# Fitting a nanobody to a putative pterin-4-alpha-carbinolamine dehydratase

This site on a putative pterin-4-alpha-carbinolamine dehydratase from Pseudomonadota posed a problem of mixed chemistry. Its helices carried hydrophobic side chains right beside charged ones, and next to them ran a largely polar N-terminal loop. A binder had to cover the greasy parts without burying polar groups unpaired.

Target sequence: MSQRYLRMDLSIALGALPQWQAHPTRQALQKRYRFDHFNAAFGFMSRVAMFAEKIDHHPEWSNVYNRVDVVLTTHDAGGVTELDVRMAQFMDEAAAQAGATGLSLPVY

Starting nanobody: QLQLVESGGGLVQAGGSMRLSCAASRNIENYIVGWHRQAPGKQRELVAKIFFDVTSYADSVKGRFTISRDNTKNTVYLQMNSLKVEDTAVYYCAAHSPSRKTEYWGQGTQVTVSS

Here is the predicted structure of the unmutated complex.
């Protein structure tokens, strides 16, 4: 299998993603989304899931009621790649369309 | 059955510029497209990639090379500025479909940088 990815410097990736943060202990991006209710959060996740399957790149994420916590990394590359940045961009677009508010993550 | 054809290579003086083109036989919007190069006696190395509007570059070419795409022409470009003799290589275009796990390659175009 040929090499499919170039690892990106985390600072360069974050420069393209103003509301995302570096994960505190991993070579990864992280963000928390908050929605008005569960239906909006689930709709967001469902739309993202379809895109994730289209590009064969899936987030590490969890949902509690109206909150979705996300971590993005490319395991085969040992860090962040163009796939993670594109996924992050798509998630921000989908979240805005679903009415997400308060899009900042606490730093841990 | 995706065909990729590179063009734009040739001889150029050090410090000069050159633009390579990779024309695809059909829409490549959902493909990861990359430029690779192979110098004599060396292994092929990935130089630049583009996926939608997200780009990435090898350290050796950052700030000098720019990858871009025009989906209306099914074409990906590599703009090479401030060329150095060590950039001399055959440059290959490759397109990879993440979901189908297929990879297509062009025939290559020679870039020769003279001092």
């Amino acid at each position: 299998m040929s090499q499919r990815y170039l690892r990106m410097d985390l600072s360069i990736a974050l420069g393209a993603l103003p509301q995302w943060q570096a994960h505190p202990t991993r070579q990864a991006l992280q963000k928390r989304y908050r929605f008005d209710h569960f239906n909006a959060a689930f709709g967001f996740m469902s739309r993202v899931a379809m895109f994730a399957e289209k590009i064969d790149h899936h987030p590490e994420w969890s949902n509690v009621y109206n909150r979705v916590d996300v971590v993005l990394t490319t395991h085969d590359a040992g860090g962040v790649t163009e796939l993670d940045v594109r996924m992050a961009q798509f998630m921000d677009e989908a979240a805005a369309q679903a009415g997400a508010t308060g899009l900042s993550l606490p730093v841990y | 059955q995706l065909q990729l054809v590179e063009s734009g290579g040739g001889l150029v003086q050090a410090g000069g510029s050159m633009r390579l083109s990779c024309a695809a036989s059909r829409n490549i919007e959902n493909y990861i497209v990359g430029w690779h190069r192979q110098a004599p006696g060396k292994q092929r190395e990935l130089v630049a990639k583009i996926f939608f509007d997200v780009t990435s570059y090898a350290d050796s070419v950052k700030g000098r090379f720019t990858i871009s795409r025009d989906n209306t022409k099914n074409t990906v470009y590599l703009q090479m500025n401030s060329l150095k003799v060590e950039d001399t290589a055959v440059y290959y275009c490759a397109a990879h479909s993440p979901s189908r796990k297929t990879e297509y390659w062009g025939q290559g175009t020679q870039v020769t940088v003279s001092s």

All structures and outcomes here were computed, and none was tested experimentally. Numbering is sequential along each chain rather than by an antibody scheme. Each variant was built on, and compared with, the best design so far, called the baseline.

## CDR2 and CDR3 at the helical face

The binder substitution S56Y likely left complex formation about the same. Ser56, in CDR2, had rested against target Leu6, while tyrosine found no lasting partner. That small contact was apparently dispensable, but the ring offered nothing in return, and serine stayed.

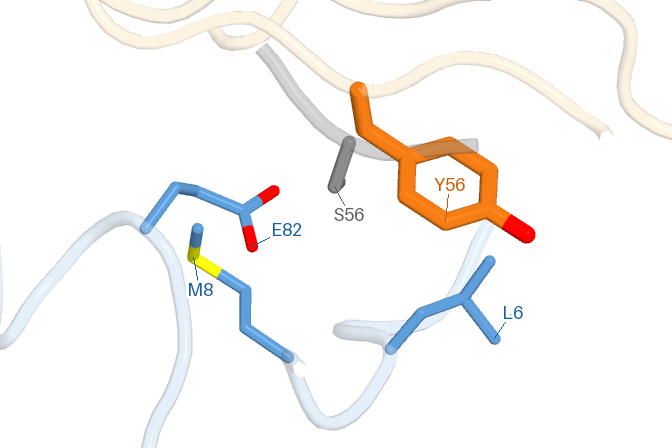
S56Y, with the old side chain in gray, the new one in orange, and target Leu6, Met8 and Glu82 in blue. Only one of the repeated predictions is pictured each time, with dashes for its possible hydrogen bonds; the text follows the consensus of the predictions, so the two can differ.

Introducing F51W into CDR2 decreased the predicted affinity. Binder Phe51 had packed against target Ile55, Leu83 and Arg86, a patch of two aliphatic side chains and a long arginine. With tryptophan, the binder could not be placed reliably, perhaps because the indole was too large for this spot.

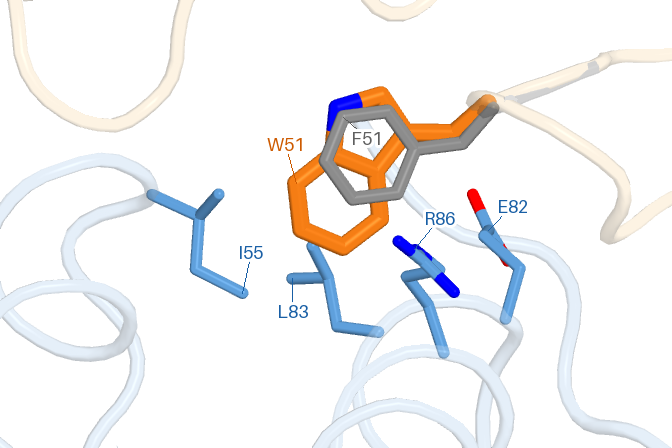
F51W laid onto the earlier design's pose, with target Ile55, Glu82, Leu83 and Arg86.

With F51Q engineered in instead, the binder was also expected to be a looser partner. No dependable binding mode replaced the ring's packing. Glutamine is flexible and smaller, so excess bulk was an unlikely cause; its polar amide probably suited the patch poorly.

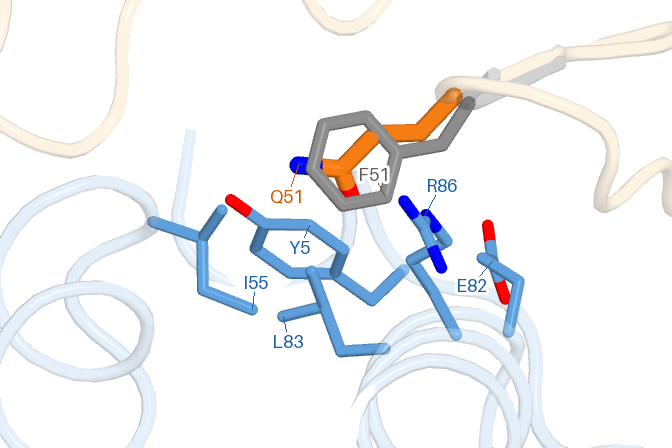
F51Q, with target Tyr5, Ile55, Glu82, Leu83 and Arg86.

P98I, in CDR3, likely disfavored complex formation. Pro98 had touched target Ile55, and the variant's placement was uncertain. Isoleucine is also hydrophobic, which suggested that proline's shape or its restraint on the backbone mattered.

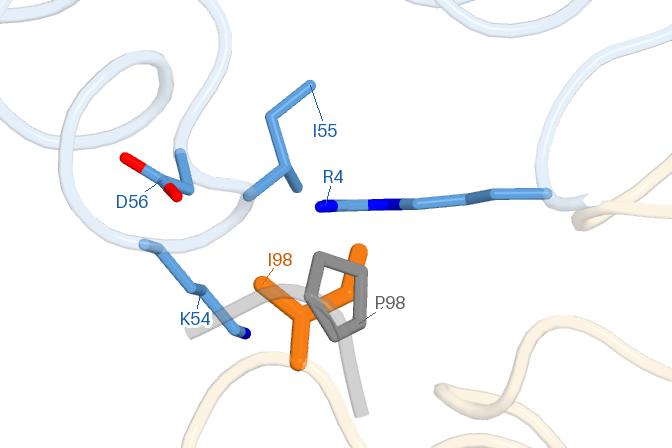
P98I, with target Arg4, Lys54, Ile55 and Asp56.

Introducing Y57M into CDR2 left the modelled affinity essentially unchanged. Both side chains only grazed target Leu6, so there was presumably little to gain or lose. The starting design remained the baseline.

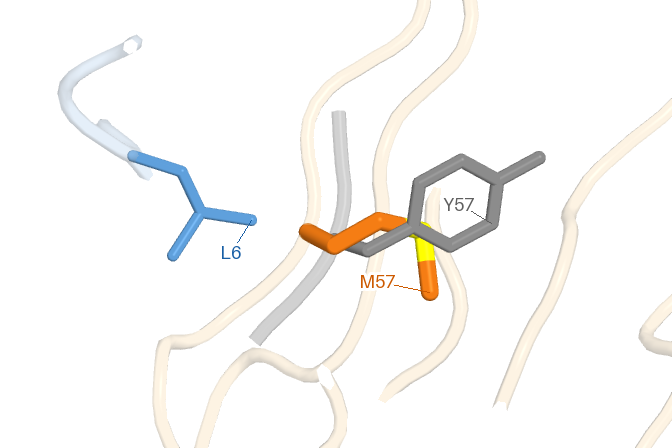
Y57M, with target Leu6.

With S56Q, the nanobody was predicted to be a far tighter partner. Where serine had touched target Leu6, glutamine lay against Met8 and hydrogen-bonded to Glu82. Its flexible amide plausibly reached a carboxylate that serine was too short, and tyrosine too differently shaped, to engage. Elsewhere, binder Asn30 gained packing against target Lys54, and binder His96 a hydrogen bond to target Tyr5. This variant became the baseline.

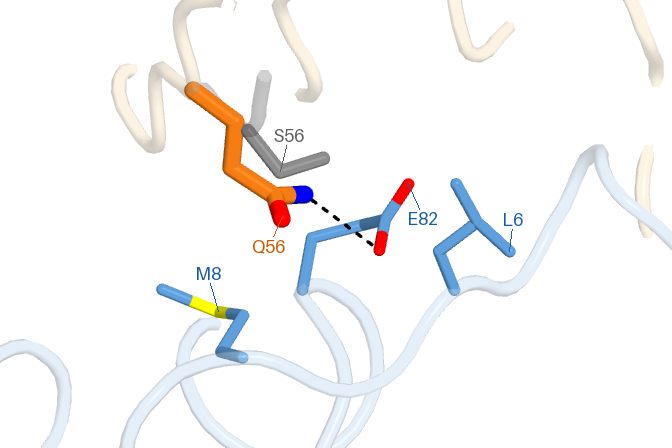
S56Q, with target Leu6, Met8 and Glu82.

## CDR2 around target Arg86

F51N likely disfavored complex formation strongly. In the new baseline, binder Phe51 contacted target Ile55, Glu82, Leu83 and Arg86, whereas asparagine yielded no trustworthy complex. A short polar amide probably could not cover that surface.

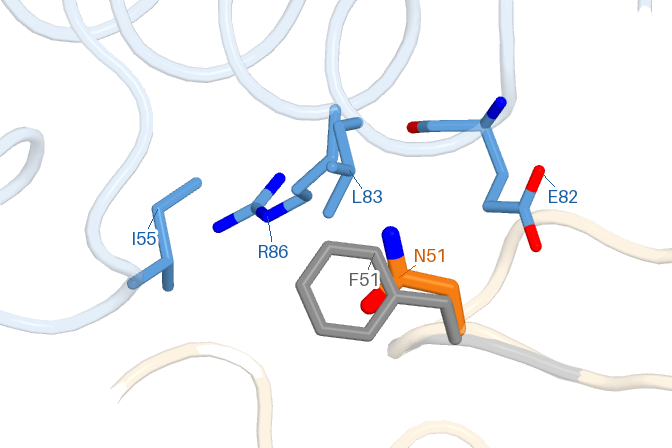
F51N laid onto the earlier design's pose, with target Ile55, Glu82, Leu83 and Arg86.

Introducing F51E sharply decreased the computed affinity, and again the binder found no settled position. Glutamate could in principle pair with target Arg86, but it would also put a charge against hydrophobic side chains and near target Glu82, which may have cost much more.

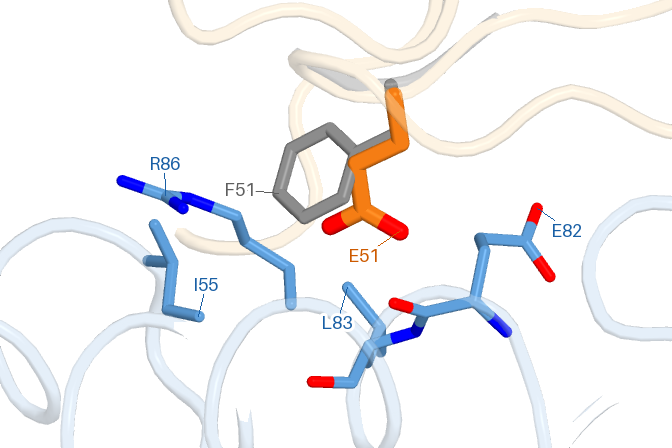
F51E laid onto the earlier design's pose, with target Ile55, Glu82, Leu83 and Arg86.

V54R made the binder a looser partner in the prediction. Val54 had nestled against target Glu82, Val85 and Arg86. The variant docked differently: arginine formed a salt bridge with target Glu82, hydrogen-bonded to the backbone of Tyr5, Leu6 and Arg7, and leaned on Tyr5 and Arg7. These interactions apparently did not repay the loss of valine's compact fit on the helix.

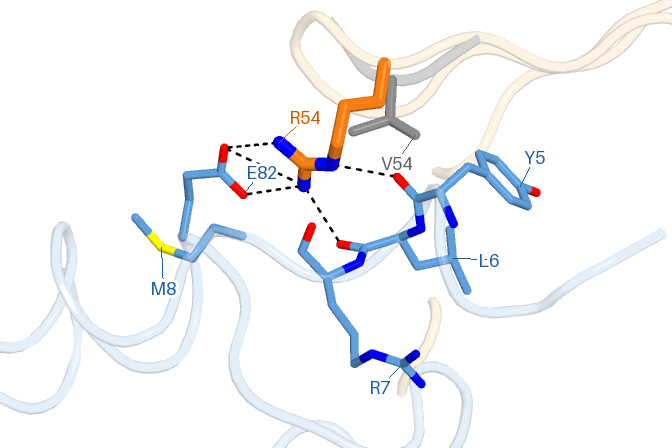
V54R, with the old binder laid onto the new pose beside target Tyr5, Leu6, Arg7, Met8 and Glu82.

F52L likely disfavored complex formation by a wide margin. Binder Phe52 had packed against the target's own Phe51 and Arg86, and leucine left the binding mode unresolved. A flat ring can pair with both an aromatic neighbor and a guanidinium group, so hydrophobicity alone was probably insufficient. None of these substitutions was kept.

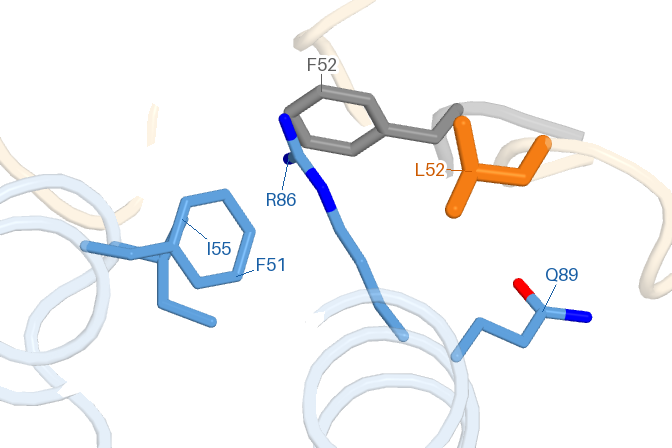
F52L, with target Phe51, Ile55, Arg86 and Gln89.

## CDR3 and the target's N-terminal loop

Introducing H96F into CDR3 increased the predicted affinity. Histidine had touched and hydrogen-bonded to target Tyr5, while phenylalanine spread across Gln3, Arg4 and Tyr5. Target Gln3 also gained hydrogen bonds with the binder's Ile32 backbone and framework His36, plus packing with Ala94, although binder Lys49 lost its bond to the target Arg4 backbone. The larger nonpolar ring may have helped the loop settle against the nanobody. H96F joined S56Q in the baseline.

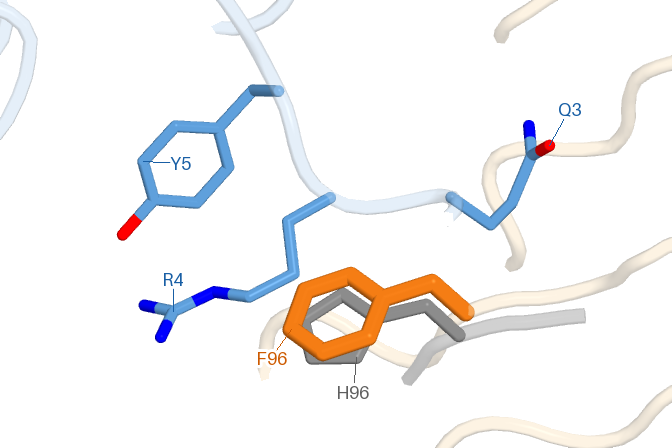
H96F, with target Gln3, Arg4 and Tyr5.

With F96V engineered in, the target was expected to find the binder a looser partner. Valine kept none of the ring's steady contacts, and the bond between the binder's Ile32 backbone and target Gln3 disappeared. Valine seemed too short to support the loop, and Phe96 stayed.

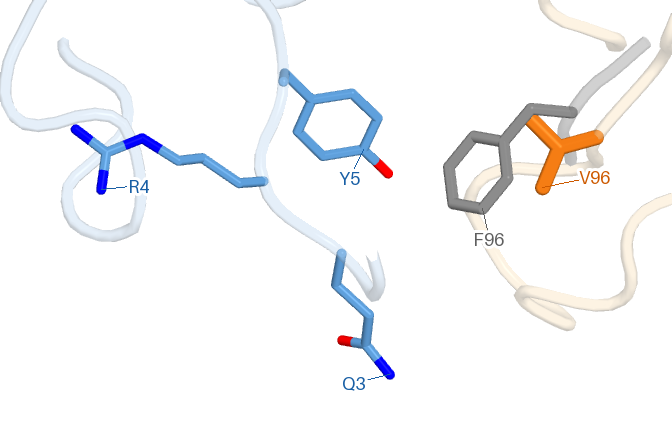
F96V, with target Gln3, Arg4 and Tyr5.

## The neighborhood of target Glu82

F51P likely disfavored complex formation heavily. The ring's packing on target Ile55, Glu82, Leu83 and Arg86 gave way to an unreliable placement. Proline removed the aromatic surface and may also have distorted the CDR2 backbone.

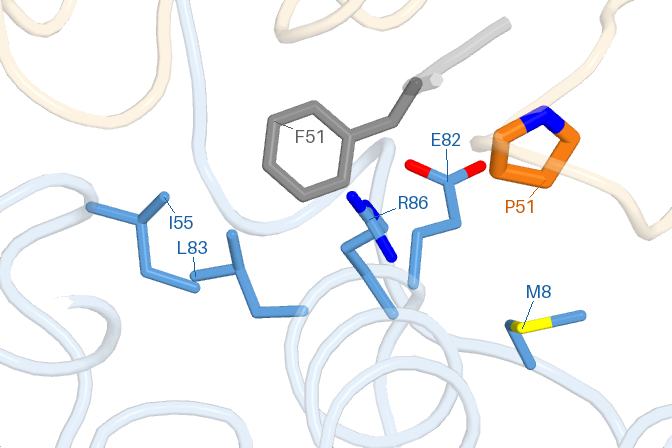
F51P, with target Met8, Ile55, Glu82, Leu83 and Arg86.

Introducing the reversion Q56S greatly decreased the modelled affinity. Serine held neither target Met8 nor Glu82. Binder Ile32 and His36 also lost their hydrogen bonds to target Gln3, and Ile32 came away from Glu82. Binder Lys49 regained its bond to the target Arg4 backbone and Glu103 packed on that arginine, without making up the difference. Gln56 therefore appeared to support the interface beyond its own contacts.

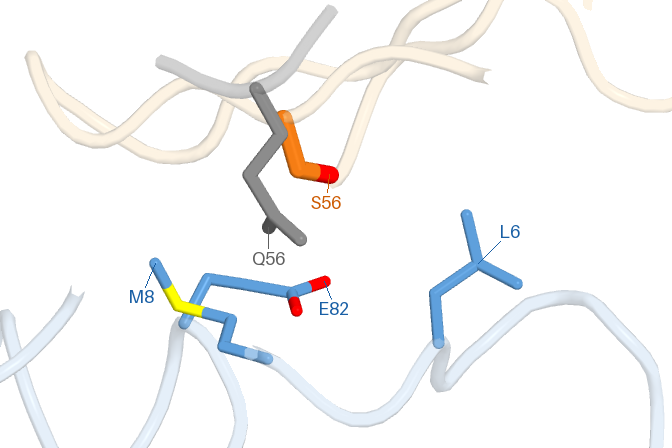
Q56S, with target Leu6, Met8 and Glu82.

Carrying I32W in CDR1 together with E103Q in CDR3, the binder was predicted to be a far looser partner. Ile32 had packed on target Tyr5 and Glu82 while its backbone bonded to Gln3. Glu103 had touched target Ser2 and Gln3 and bonded to the Gln3 backbone. No convincing complex emerged for the variant. Crowding by tryptophan or loss of the charge could have been responsible, but neither substitution was tried alone.

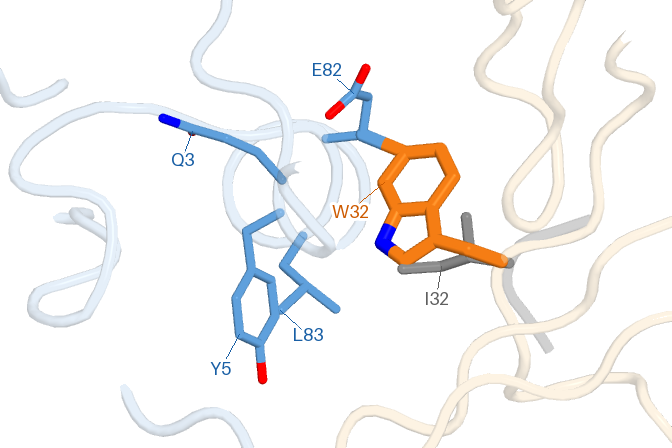
I32W, with target Gln3, Tyr5, Glu82 and Leu83.

F51L combined with F96H likely disfavored complex formation markedly. Leucine kept target Glu82 and Leu83 but lost Ile55 and Arg86, and histidine lay on target Tyr5 and Leu6 instead of spanning Gln3 to Tyr5. The binder shifted, bringing its Ser99 and Arg100 to target Asp56 and breaking the bond from its His36 to target Gln3. Histidine had already fared worse than phenylalanine at position 96, so leucine's share of the loss was unclear. The baseline still carried only S56Q and H96F.

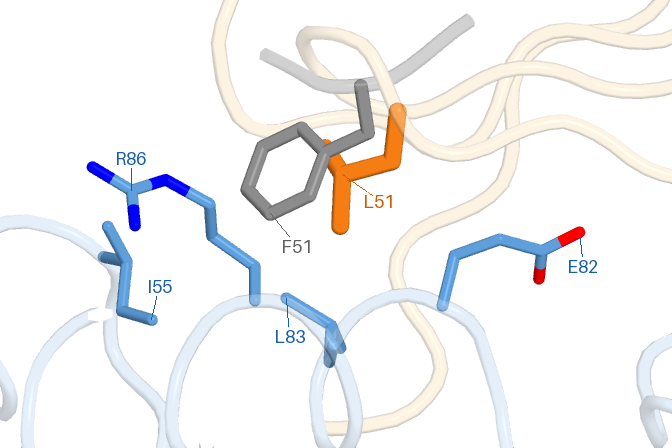
F51L, with target Ile55, Glu82, Leu83 and Arg86.

## The CDR1 edge and CDR3

Introducing E29R and N30T together into CDR1 increased the computed affinity. Threonine packed against target Lys54, as asparagine had. Glu29 had made no stable contact, and arginine put a positive charge near that same lysine, which would ordinarily be unfavorable. The contacts did not explain the gain, and neither substitution could be credited alone. Both entered the baseline.

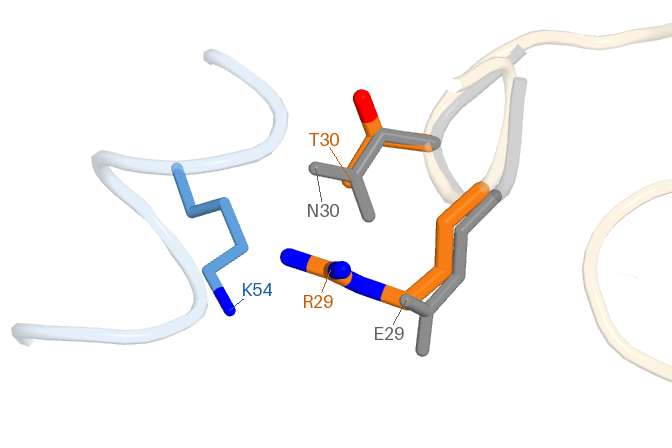
N30T and E29R, with target Lys54.

With F96E, the binder was expected to be a looser partner. In place of the ring's packing along target Gln3, Arg4 and Tyr5, glutamate formed a salt bridge with Arg4 and hydrogen bonds to Ser2 and the backbone of Gln3 and Arg4. Binder Ile32 traded target Tyr5 for packing on Gln3 and Arg4, while binder Thr30 left target Lys54 and Ala94 left Gln3. Polar groups must shed water to pair, so the new bonds may have been worth less than the lost packing. Phe96 was retained.

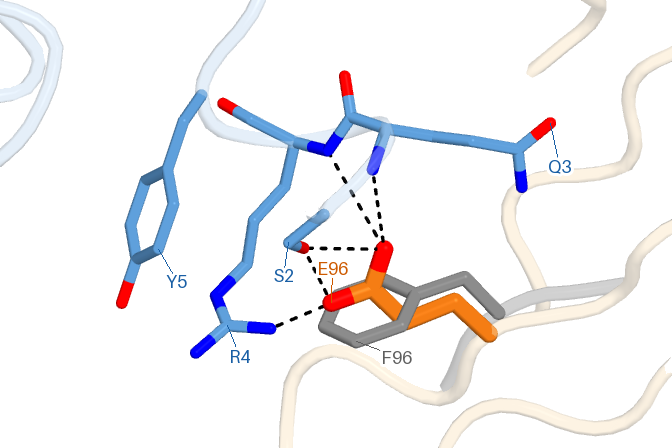
F96E, with target Ser2, Gln3, Arg4 and Tyr5.

R100T, in CDR3, likely favored complex formation. Neither arginine nor threonine held a steady contact with the target, so the contacts offered no explanation. An indirect effect on loop shape or overall charge was possible. The substitution was carried forward.

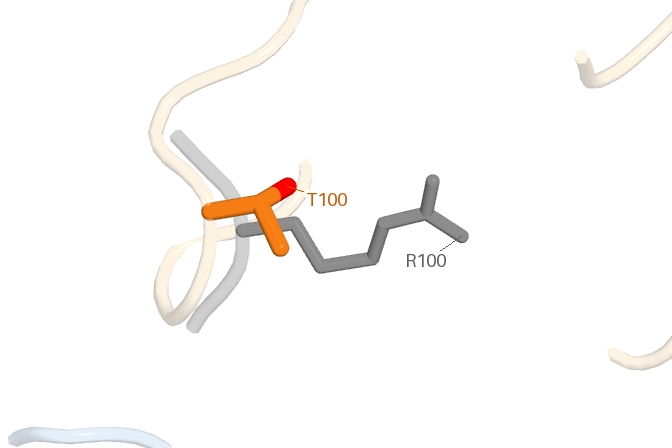
R100T, with no target residue close enough to be drawn.

## The whole interface

The best design combined E29R, N30T, S56Q, H96F and R100T. It was predicted to bind far better than the starting nanobody, and its interface was modelled with confidence.

Final sequence: QLQLVESGGGLVQAGGSMRLSCAASRNIRTYIVGWHRQAPGKQRELVAKIFFDVTQYADSVKGRFTISRDNTKNTVYLQMNSLKVEDTAVYYCAAFSPSTKTEYWGQGTQVTVSS

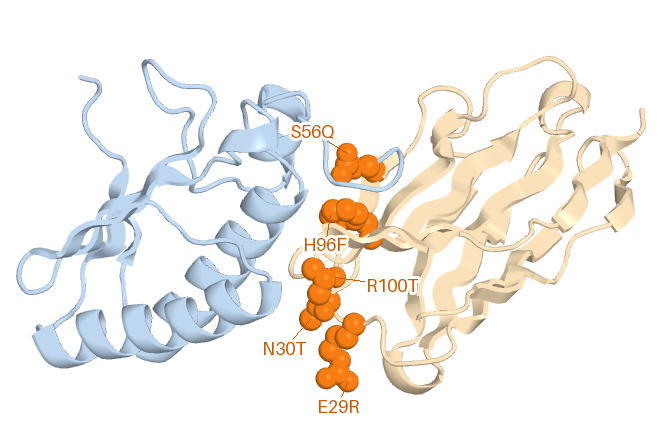
The final complex, with the target in pale blue, the binder in pale orange, and side chains that differ from the start as orange spheres.

On the helical face, the predictions favored phenylalanine at binder positions 51 and 52, together covering target Phe51, Ile55, Leu83 and Arg86, with compact Val54 beside target Val85. Target Glu82 was best served by a hydrogen bond from binder Gln56, alongside a salt bridge from Lys49, which was never varied. Proline was preferred to isoleucine at position 98, where it finally rested on target Leu83.

Along the N-terminal loop, they favored a nonpolar aromatic ring at binder position 96 against target Gln3, Arg4 and Tyr5, with the binder's Ile32 backbone, His36 and Glu103 supplying hydrogen bonds. At the edges they preferred Arg29 and Thr30 as a pair, and Thr100, for reasons that remained unclear.

They argued against replacing either CDR2 phenylalanine, shortening Gln56 to serine, combining I32W with E103Q, or shrinking Phe96 to valine. They also disfavored arginine at position 54 and glutamate at 96, where new salt bridges and hydrogen bonds came with weaker predicted binding than well-fitted nonpolar packing.